The starting design is a 91-residue helical minibinder directed at a DUF2383 domain-containing protein from Verrucomicrobiota.

Target sequence: MKEQKEIVSVIDDLIQTLKDGQEGFKQAAEGVKAPQLKSLFNEYSNQRSQFATELQSQARSLGRSQPEESGSAAGALHRTWINLKSAITSGDDHAILAECERGEDSAVEQYEKAMNDNLPAQFLEIVSRQYSEIKNAHDRIKHLRDTAKAS

Starting binder sequence: QSFGLSPEERKNRVLAFLQMKYNELKRKEKRLKKSGASGGDVEETRERADKAKEFKSLLESGSVEVTEELLQELEPYFSPNQMAFFRLLLQ

The predicted pose of the binder on its target:
């Protein structure tokens, strides 16, 4: 059975992934030209913030020290979102969508890894719901990227 | 401990997990074949994938009630924590 310390570490990794996406979508929303994309990316940014809060609450219920707070929260981009700023500078909504798809592809992979780490049932339930929404967002962004090129 | 989920919402969470697990196991099966792993390892991985798909189809159909007896048949193919997750469907 997985130790409580290891469960918190898995949850902290997901929280970081969610905060990376929250900031990534926020910057993508500021950078896209299309109003519908701006609205969608703000919605996704808010969703990721809500998911992070939900997981932080669960980590606290384990009775350990506070979940890892992102020391790089405001304005920082980490890992798979690193190329988003150059896409924004290009002024090309397709390029921004491509970087969002890359970021979301990574988030999907991180959630799948967590679900395979044999989390307790209550965490699997929450994480599986969040995974479903993240997978849907990834697939929608991929579709929008492909159709944006055609316009 | 449902966390406020309806029975339908809980079923959908289990379906999402089973789809992910099936996909992961099929990718693992492919990697094992390419790496020259033993036939036993490949077959075990395939059997787990088949069980995930079978249970997913059963849940999607809605025609068969999920019972403890049904879930006991799945125990060789999933971890204890995953089985505890599936047992939430009995509530």
């Amino acid at each position: 059975m997985k130790e409580q310390k290891e469960i918190v570490s898995v949850i902290d990794d997901l929280i970081q992934t969610l905060k990376d996406g929250q900031e990534g979508f926020k910057q993508a929303a500021e950078g896209v030209k299309a109003p519908q994309l701006k609205s969608l990316f703000n919605e996704y940014s808010n969703q990721r913030s809500q998911f992070a809060t939900e997981l932080q609450s669960q980590a606290r219920s384990l009775g350990r020290s506070q979940p890892e707070e992102s020391g790089s929260a405001a304005g920082a981009l980490h890992r798979t979102w690193i190329n988003l700023k150059s896409a924004i500078t290009s002024g090309d909504d397709h390029a921004i969508l491509a970087e969002c798809e890359r970021g979301e592809d990574s988030a999907v992979e991180q959630y799948e890894k967590a679900m395979n780490d044999n989390l307790p049932a209550q965490f699997l339930e929450i994480v599986s719901r969040q995974y479903s929404e993240i997978k849907n967002a990834h697939d929608r962004i991929k579709h929008l990227r492909d159709t944006a090129k055609a316009s | 401990q449902s966390f406020g989920l309806s029975p339908e919402e809980r079923k959908n969470r289990v379906l999402a997990f089973l789809q992910m697990k099936y996909n992961e196991l099929k990718r693992k099966e492919k990697r094992l074949k390419k790496s020259g792993a033993s036939g036993g390892d490949v077959e075990e991985t395939r059997e787990r994938a088949d069980k995930a798909k079978e249970f997913k189809s059963l849940l999607e159909s809605g025609s068969v009630e999920v019972t403890e007896e049904l879930l006991q048949e799945l125990e060789p193919y999933f971890s204890p924590n995953q089985m505890a997750f599936f047992r939430l469907l009995l509530q």

Every structure and every shift in binding described here is a prediction, not a measurement.

The binder lies against two target helices and the loop between them. From its first helix, Phe17 and Met20 rest on a patch that includes target Met115, Leu124 and Tyr131. Around them, binder Arg10 and Arg27 form salt bridges with target Glu125 and Glu112, and binder Lys21 hydrogen-bonds to target Asn116. Binder Ser79 and Asn81 engage the target loop at Asn118, while Phe85, in the binder's fourth helix, covers target Ala121, Leu124 and Glu125.

Each mutant carries changes to the binder and is compared with the parent sequence, meaning the best design so far.

## Mutant 1: position 5

Changing Leu5 to Met is neither favored nor disfavored by the calculation. This loop residue leans on target Glu125 both before and after, so a flexible hydrophobic chain appears to serve as well as a branched one. The starting design remains the parent.

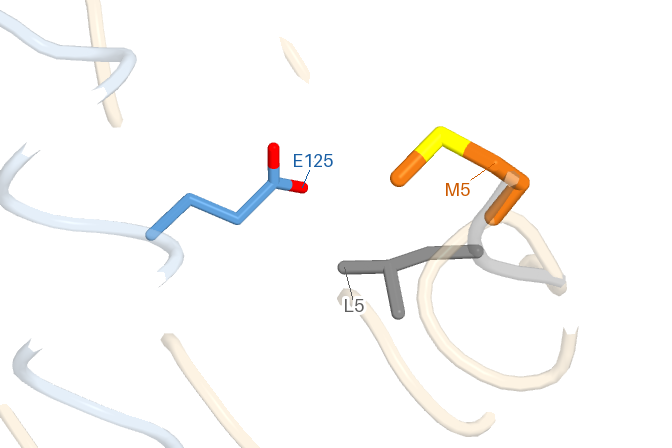
Leu5 to Met beside target Glu125, with the old side chain in gray, the new one in orange and target residues in blue. The close-ups each come from a single predicted structure, whose polar contacts are dashed; the description keeps to bonds found in a majority of the models.

## Mutant 2: positions 10, 81 and 82

Arg10 to Lys, Asn81 to Tyr and Gln82 to Asn are together strongly disfavored, and the mutant cannot be placed reliably on the target. In the parent, Arg10 pairs with target Glu125, Asn81 hydrogen-bonds to the backbone of target Asn118, and Gln82 only grazes the surface. A bulky ring may fit poorly against the target loop, but no change is isolated.

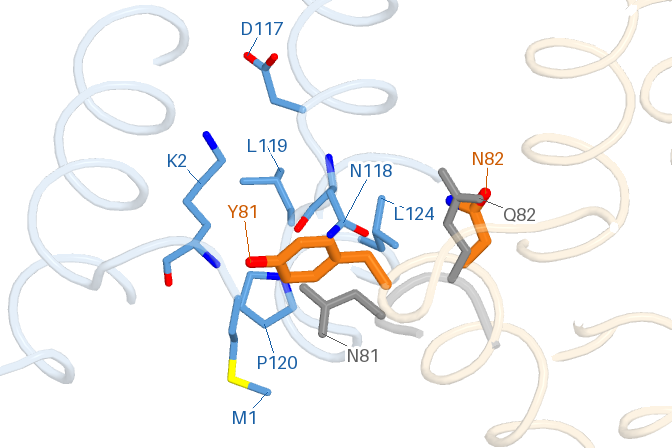
Asn81 to Tyr and Gln82 to Asn, laid onto the parent's pose near target Asp117, Asn118, Leu119, Pro120 and Leu124.

## Mutant 3: position 17

The calculation disfavors Phe17 to Tyr, and the binding mode becomes uncertain. The original ring, on the first helix, sits against target Met115 and Leu124. Tyrosine adds only a hydroxyl, which suggests that this hydrophobic patch lacks either room or a hydrogen-bonding partner for it.

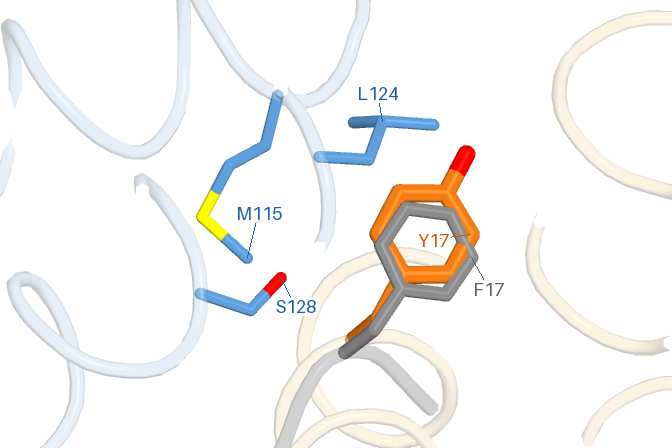
Phe17 to Tyr with target Met115, Leu124 and Ser128.

## Mutant 4: position 5

With Leu5 to Tyr, predicted binding is essentially unchanged, and the parent is retained. The ring lies against target Glu125, as leucine and methionine do. This loop position seems to have space for larger side chains without profiting from them.

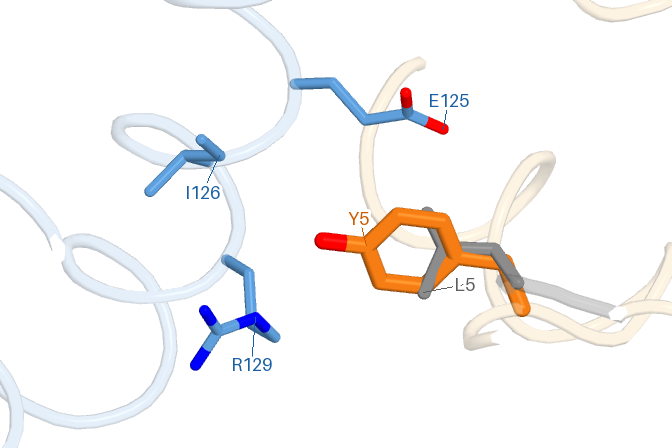
Leu5 to Tyr with target Glu125, Ile126 and Arg129.

## Mutant 5: positions 10, 17 and 85

Combining Arg10 to Glu, Phe17 to Lys and Phe85 to Ile is heavily disfavored, leaving no dependable model of the complex. In the parent's arrangement, Glu10 would face the like charge of target Glu125, Lys17 would bring a charge to target Met115 and Leu124, and Ile85 would cover less of the neighboring surface. Any of these could contribute.

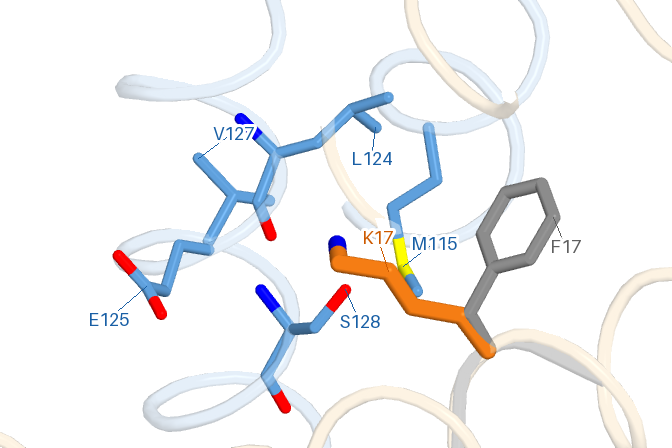
Phe17 to Lys, laid onto the parent's pose among target Met115, Leu124, Glu125, Val127 and Ser128.

## Mutant 6: position 24

The calculation is indifferent to Glu24 to Asp, so the parent stands. Glutamate on the first helix rests against target Asn116, whereas the shorter aspartate hardly reaches it. That contact appears to be worth little.

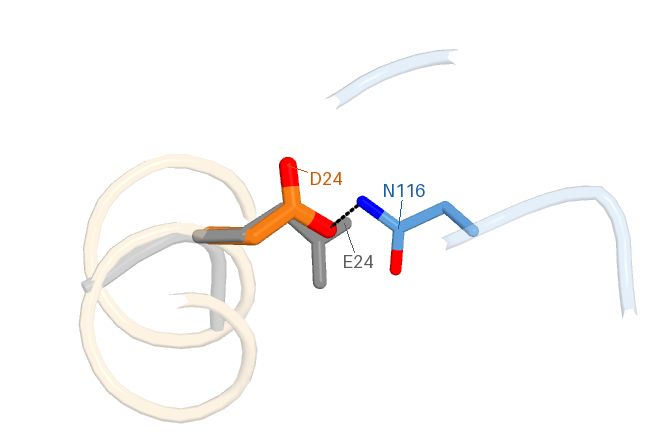
Glu24 to Asp beside target Asn116.

## Mutant 7: positions 1, 10 and 24

A mutant carrying Gln1 to Ala, Arg10 to Lys and Glu24 to Gln is disfavored, and its position on the target is unresolved. Gln1 has no lasting target contact in the parent. Lys10 keeps the charge that pairs with target Glu125, and Gln24 keeps the shape that meets target Asn116. The parent's contacts offer no clear explanation for the loss.

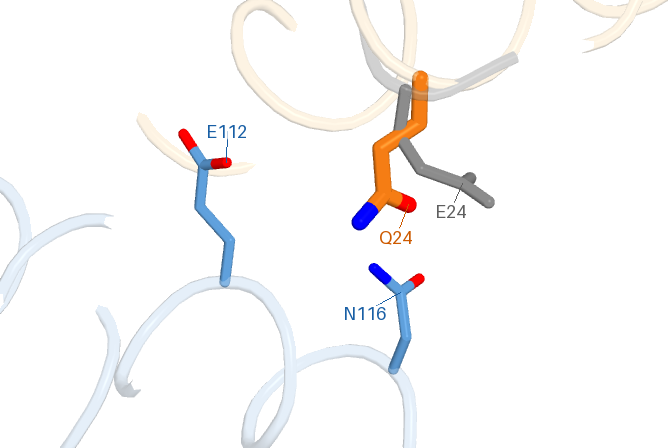
Glu24 to Gln with target Glu112 and Asn116.

## Mutant 8: positions 13, 20 and 79

The calculation weighs heavily against Arg13 to Asp, Met20 to Arg and Ser79 to Asn, and finds no convincing docked arrangement. In the parent, Arg13 lies near the like-charged target Arg129, and Ser79 hydrogen-bonds to target Asn118. Met20 nestles among target Glu112, Met115, Asn116 and Tyr131. Burying a charge there is a plausible cost, although the three effects cannot be separated.

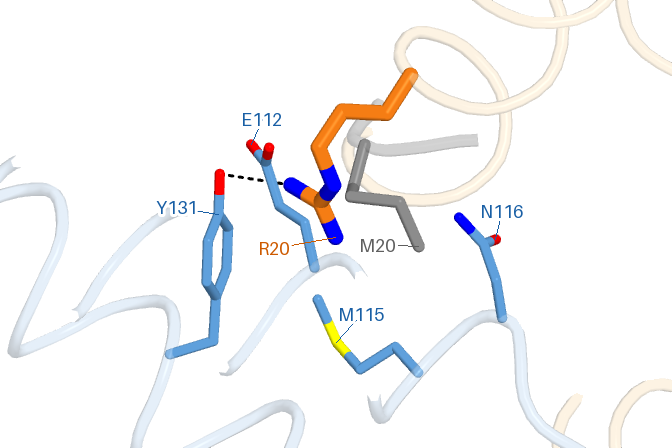
Met20 to Arg among target Glu112, Met115, Asn116 and Tyr131.

## Mutant 9: positions 5, 27 and 81

Leu5 to Ser, Arg27 to Val and Asn81 to Ser are sharply disfavored as a set, with no trustworthy placement. All three shorten a contacting side chain. Ser5 offers less surface to target Glu125, Val27 cannot form the salt bridge with target Glu112, and Ser81 may fall short of the target Asn118 backbone. The losses may be cumulative.

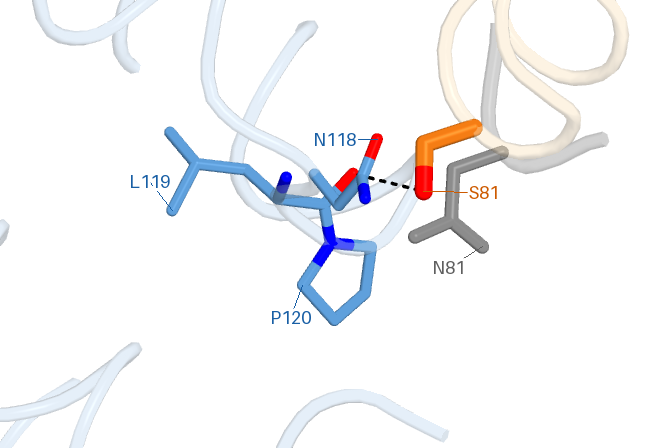
Asn81 to Ser with target Asn118, Leu119 and Pro120.

## Mutant 10: positions 13, 82 and 84

Introducing Arg13 to Trp, Gln82 to Leu and Ala84 to Phe is strongly disfavored, and the model no longer settles on a binding mode. The parent's Arg13 adjoins target Arg129, Gln82 brushes target Met115, Asn118 and Leu124, and Ala84 skims target Ala121. The added hydrophobic bulk may crowd the interface, though where is unclear.

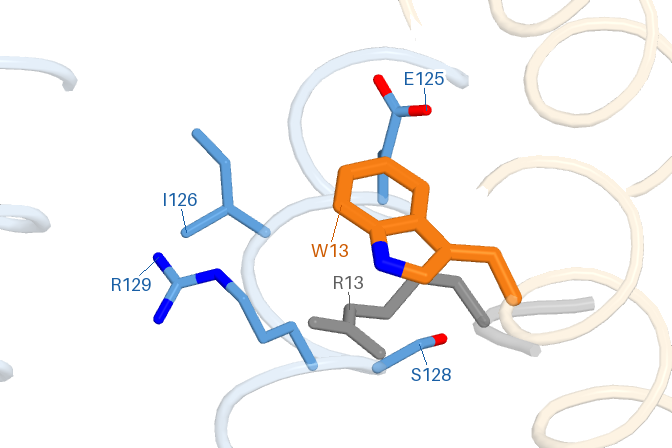
Arg13 to Trp, laid onto the parent's pose near target Glu125, Ile126, Ser128 and Arg129.

## Mutant 11: position 81

On its own, Asn81 to Phe is strongly disfavored by the calculation, and the complex becomes poorly defined. Asparagine, near the start of the fourth helix, fits against target Asn118, Leu119 and Pro120 and hydrogen-bonds to the loop's backbone. Phenylalanine is larger and has no polar side-chain group. The site probably needs an amide of the right reach, consistent with the mutants containing tyrosine or serine here.

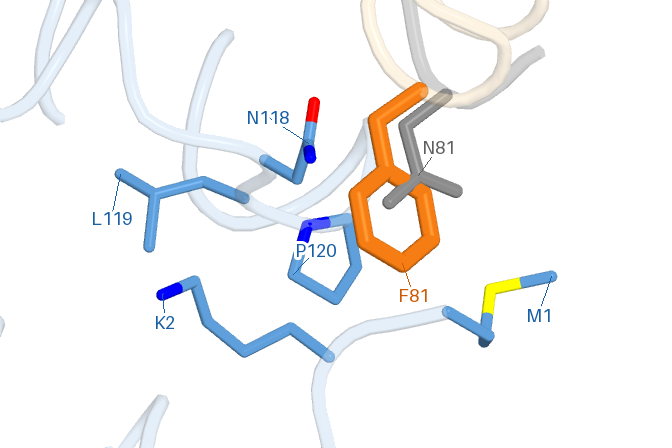
Asn81 to Phe with target Asn118, Leu119 and Pro120, along with target Met1 and Lys2.

## Mutant 12: positions 21, 82 and 85

Lys21 to Ser, Gln82 to Asp and Phe85 to Glu fare far worse than the parent in the calculation, which yields no reliable complex. Shortening Lys21 likely removes its hydrogen bond to target Asn116. The other two changes would bring negative charge toward target Leu124, with Glu85 also near target Glu125. Both polar and hydrophobic contacts may therefore suffer.

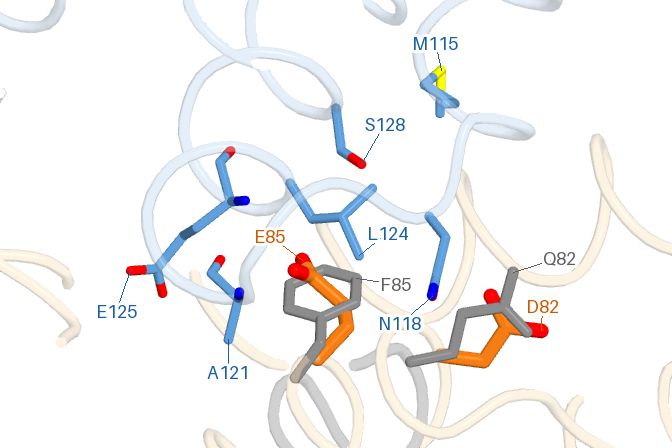
Phe85 to Glu and Gln82 to Asp, laid onto the parent's pose near target Met115, Asn118, Ala121, Leu124, Glu125 and Ser128.

## Mutant 13: positions 10, 13 and 24

Arg10 to Lys, Arg13 to Tyr and Glu24 to Leu together draw no clear preference from the calculation, and the parent is kept. Lys10 loses the salt bridge to target Glu125. Tyr13 lies against target Arg129 without the charge repulsion, and Leu24 still meets target Asn116.

Elsewhere, binder Leu88 and Leu89 reach target Ala121 and Glu125, while binder Leu5 leaves Glu125 and Met20 leaves Asn116. Gains may offset losses. Lysine at position 10 is evidently tolerable in this setting, so it need not account for the results of mutants 2 and 7.

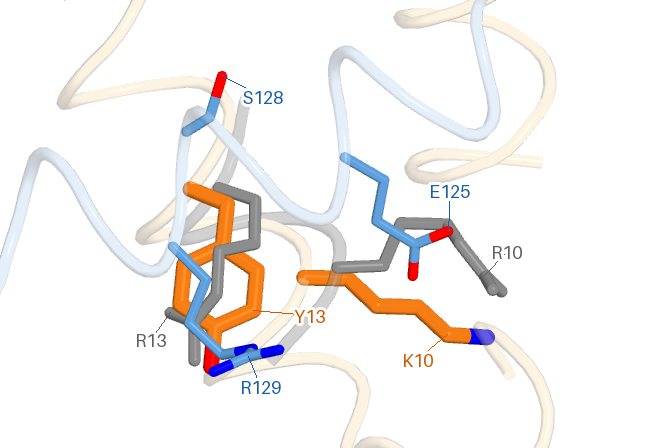
Arg13 to Tyr and Arg10 to Lys with target Glu125, Ser128 and Arg129.

## Mutant 14: positions 1, 13 and 85

The combination of Gln1 to Glu, Arg13 to Leu and Phe85 to Leu is heavily disfavored, and its docking is uncertain. Position 1 has no steady target partner in the parent, and Leu13 removes the like charge beside target Arg129. Leu85 may cover target Ala121 and Leu124 less fully than a ring does, but that change is not tested alone.

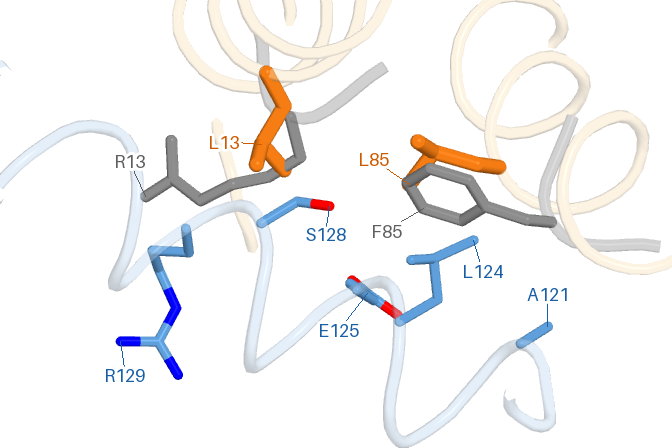
Arg13 to Leu and Phe85 to Leu with target Ala121, Leu124, Glu125, Ser128 and Arg129.

## Mutant 15: positions 17, 24 and 73

Phe17 to Met, Glu24 to Ser and Glu73 to Gln are strongly favored by the calculation, and this mutant becomes the parent sequence. Met17 keeps the contact with target Met115 but gives up Leu124. Ser24 only lightly meets target Glu112 and Met115. Position 73, in the third helix, has no stable target contact before or after.

The surrounding interface rearranges. Binder Arg13 replaces Arg10 as the salt-bridge partner of target Glu125, and Phe3 replaces Leu5 against the same residue. Binder Ala16 reaches target Ser128, while Met20 leaves target Asn116. Smaller side chains at 17 and 24 may let the first helix seat better, and removing two negative charges may suit this acidic site. No single change can be credited.

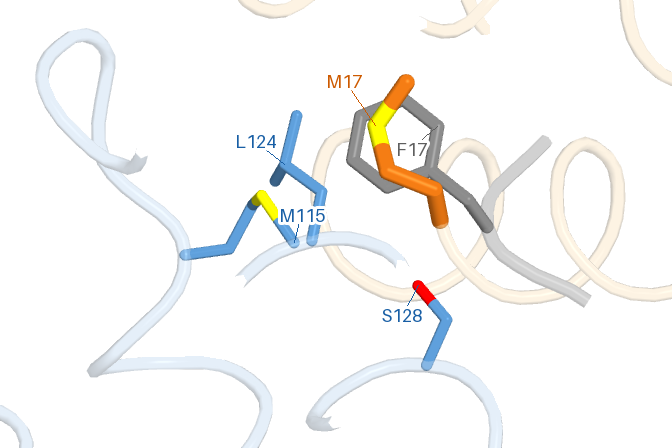
Phe17 to Met with target Met115, Leu124 and Ser128.

## Mutant 16: positions 5, 21 and 27

Against the new parent, Leu5 to His, Lys21 to Thr and Arg27 to His are strongly disfavored. Position 5 loses its already faint contact with target Glu125. Lys21 forms a salt bridge with target Asp117 in the parent, whereas Thr21 merely grazes Met115. Arg27 pairs with target Glu109 and Glu112, whereas His27 only brushes Glu112 and Lys113.

Binder Phe3 also leaves target Gln122 and Glu125, and Arg13 leaves target Ser128. Losing long, positive side chains opposite acidic residues is a likely cause.

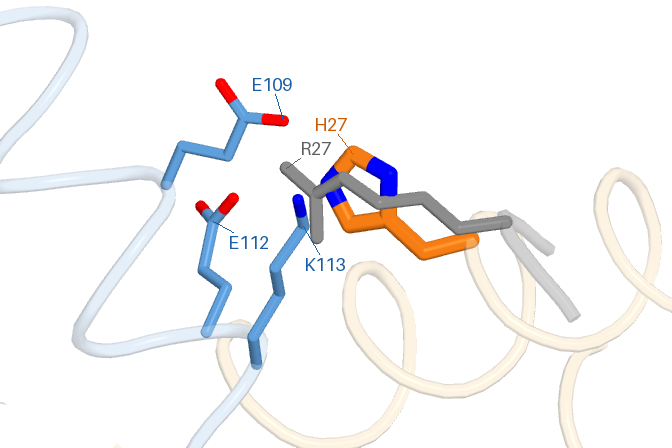
Arg27 to His with target Glu109, Glu112 and Lys113.

## Mutant 17: position 79

The calculation favors Ser79 to Asn, and the change is carried forward. Both residues, in the loop before the fourth helix, hydrogen-bond to the backbone of target Asp117, but asparagine rests against Asn118 instead of Asp117.

Binder Met20 gains contact with target Ser128, Ser24 settles against target Glu112, and Lys21 hydrogen-bonds to the target Met115 backbone. Binder Lys21 and Arg48 lose their salt bridges to target Asp117, and Arg27 packs less closely with Glu112. A better overall fit appears to outweigh these losses. The same change appears in mutant 8, so that loss probably reflects its companion changes or its different parent.

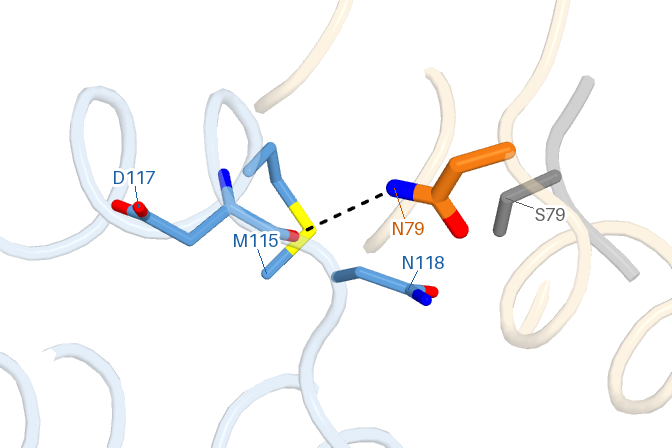
Ser79 to Asn with target Met115, Asp117 and Asn118.

## Mutant 18: position 80

Pro80 to Leu is strongly disfavored and is not adopted. Both side chains make only glancing contact with target Asn118, and the reported loss is elsewhere, between binder Gln19 and target Tyr131. These contacts do little to explain the size of the effect. Proline at the start of the fourth helix may hold Asn79 and Asn81 in position.

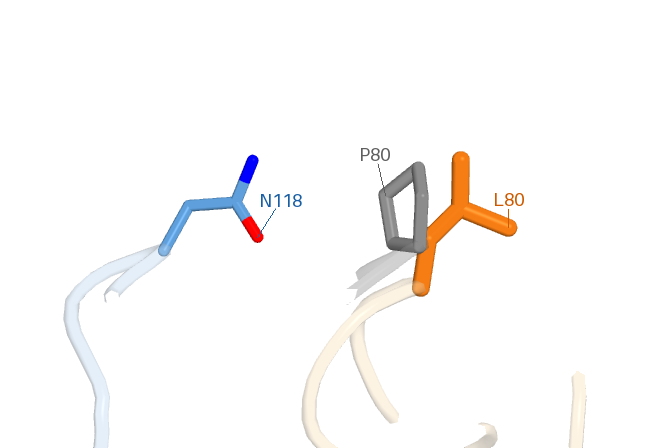
Pro80 to Leu beside target Asn118.

## The resulting design

The best design is mutant 17, which carries Phe17 to Met, Glu24 to Ser, Glu73 to Gln and Ser79 to Asn. The calculation strongly favors it over the starting design and models its interface with confidence.

Final binder sequence: QSFGLSPEERKNRVLAMLQMKYNSLKRKEKRLKKSGASGGDVEETRERADKAKEFKSLLESGSVEVTEELLQQLEPYFNPNQMAFFRLLLQ

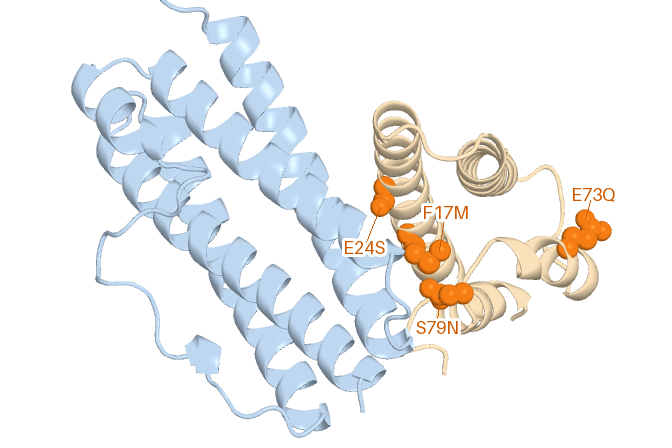
The whole final complex, with the target in pale blue, the binder in pale orange and side chains that differ from the start as orange spheres.

## What the predictions favor at this site

The predictions favor a hydrophobic center. Binder Met20 sits among target Tyr111, Met115, Val127 and Tyr131, and Phe85 covers target Leu124. At binder position 17, methionine belongs to the best combination, while tyrosine is disfavored. Every mutant placing a charge at 17, 20 or 85 fares poorly, although each also carries other changes.

At the target loop, the predictions favor amides that can hydrogen-bond to its backbone. Binder Asn79 reaches target Asp117, Asn81 reaches Asn118 and Leu119, and Gln82 reaches the adjacent Met115. Single changes support Asn79 and argue against an aromatic ring at 81 or leucine in place of Pro80.

Around the edges, long basic side chains meet the target's acidic residues, with binder Arg27 opposite Glu109 and Glu112, and Arg13 opposite Glu125. Binder Lys21, Asn23 and the small Ser24 add hydrogen bonds to the target Met115 backbone, Glu112 and Asn116, respectively. Positions 5 and 24 tolerate some variety.

On these predictions, a design should avoid charge in the hydrophobic center, added bulk against the target loop, and shortening of the basic side chains at binder positions 21 and 27.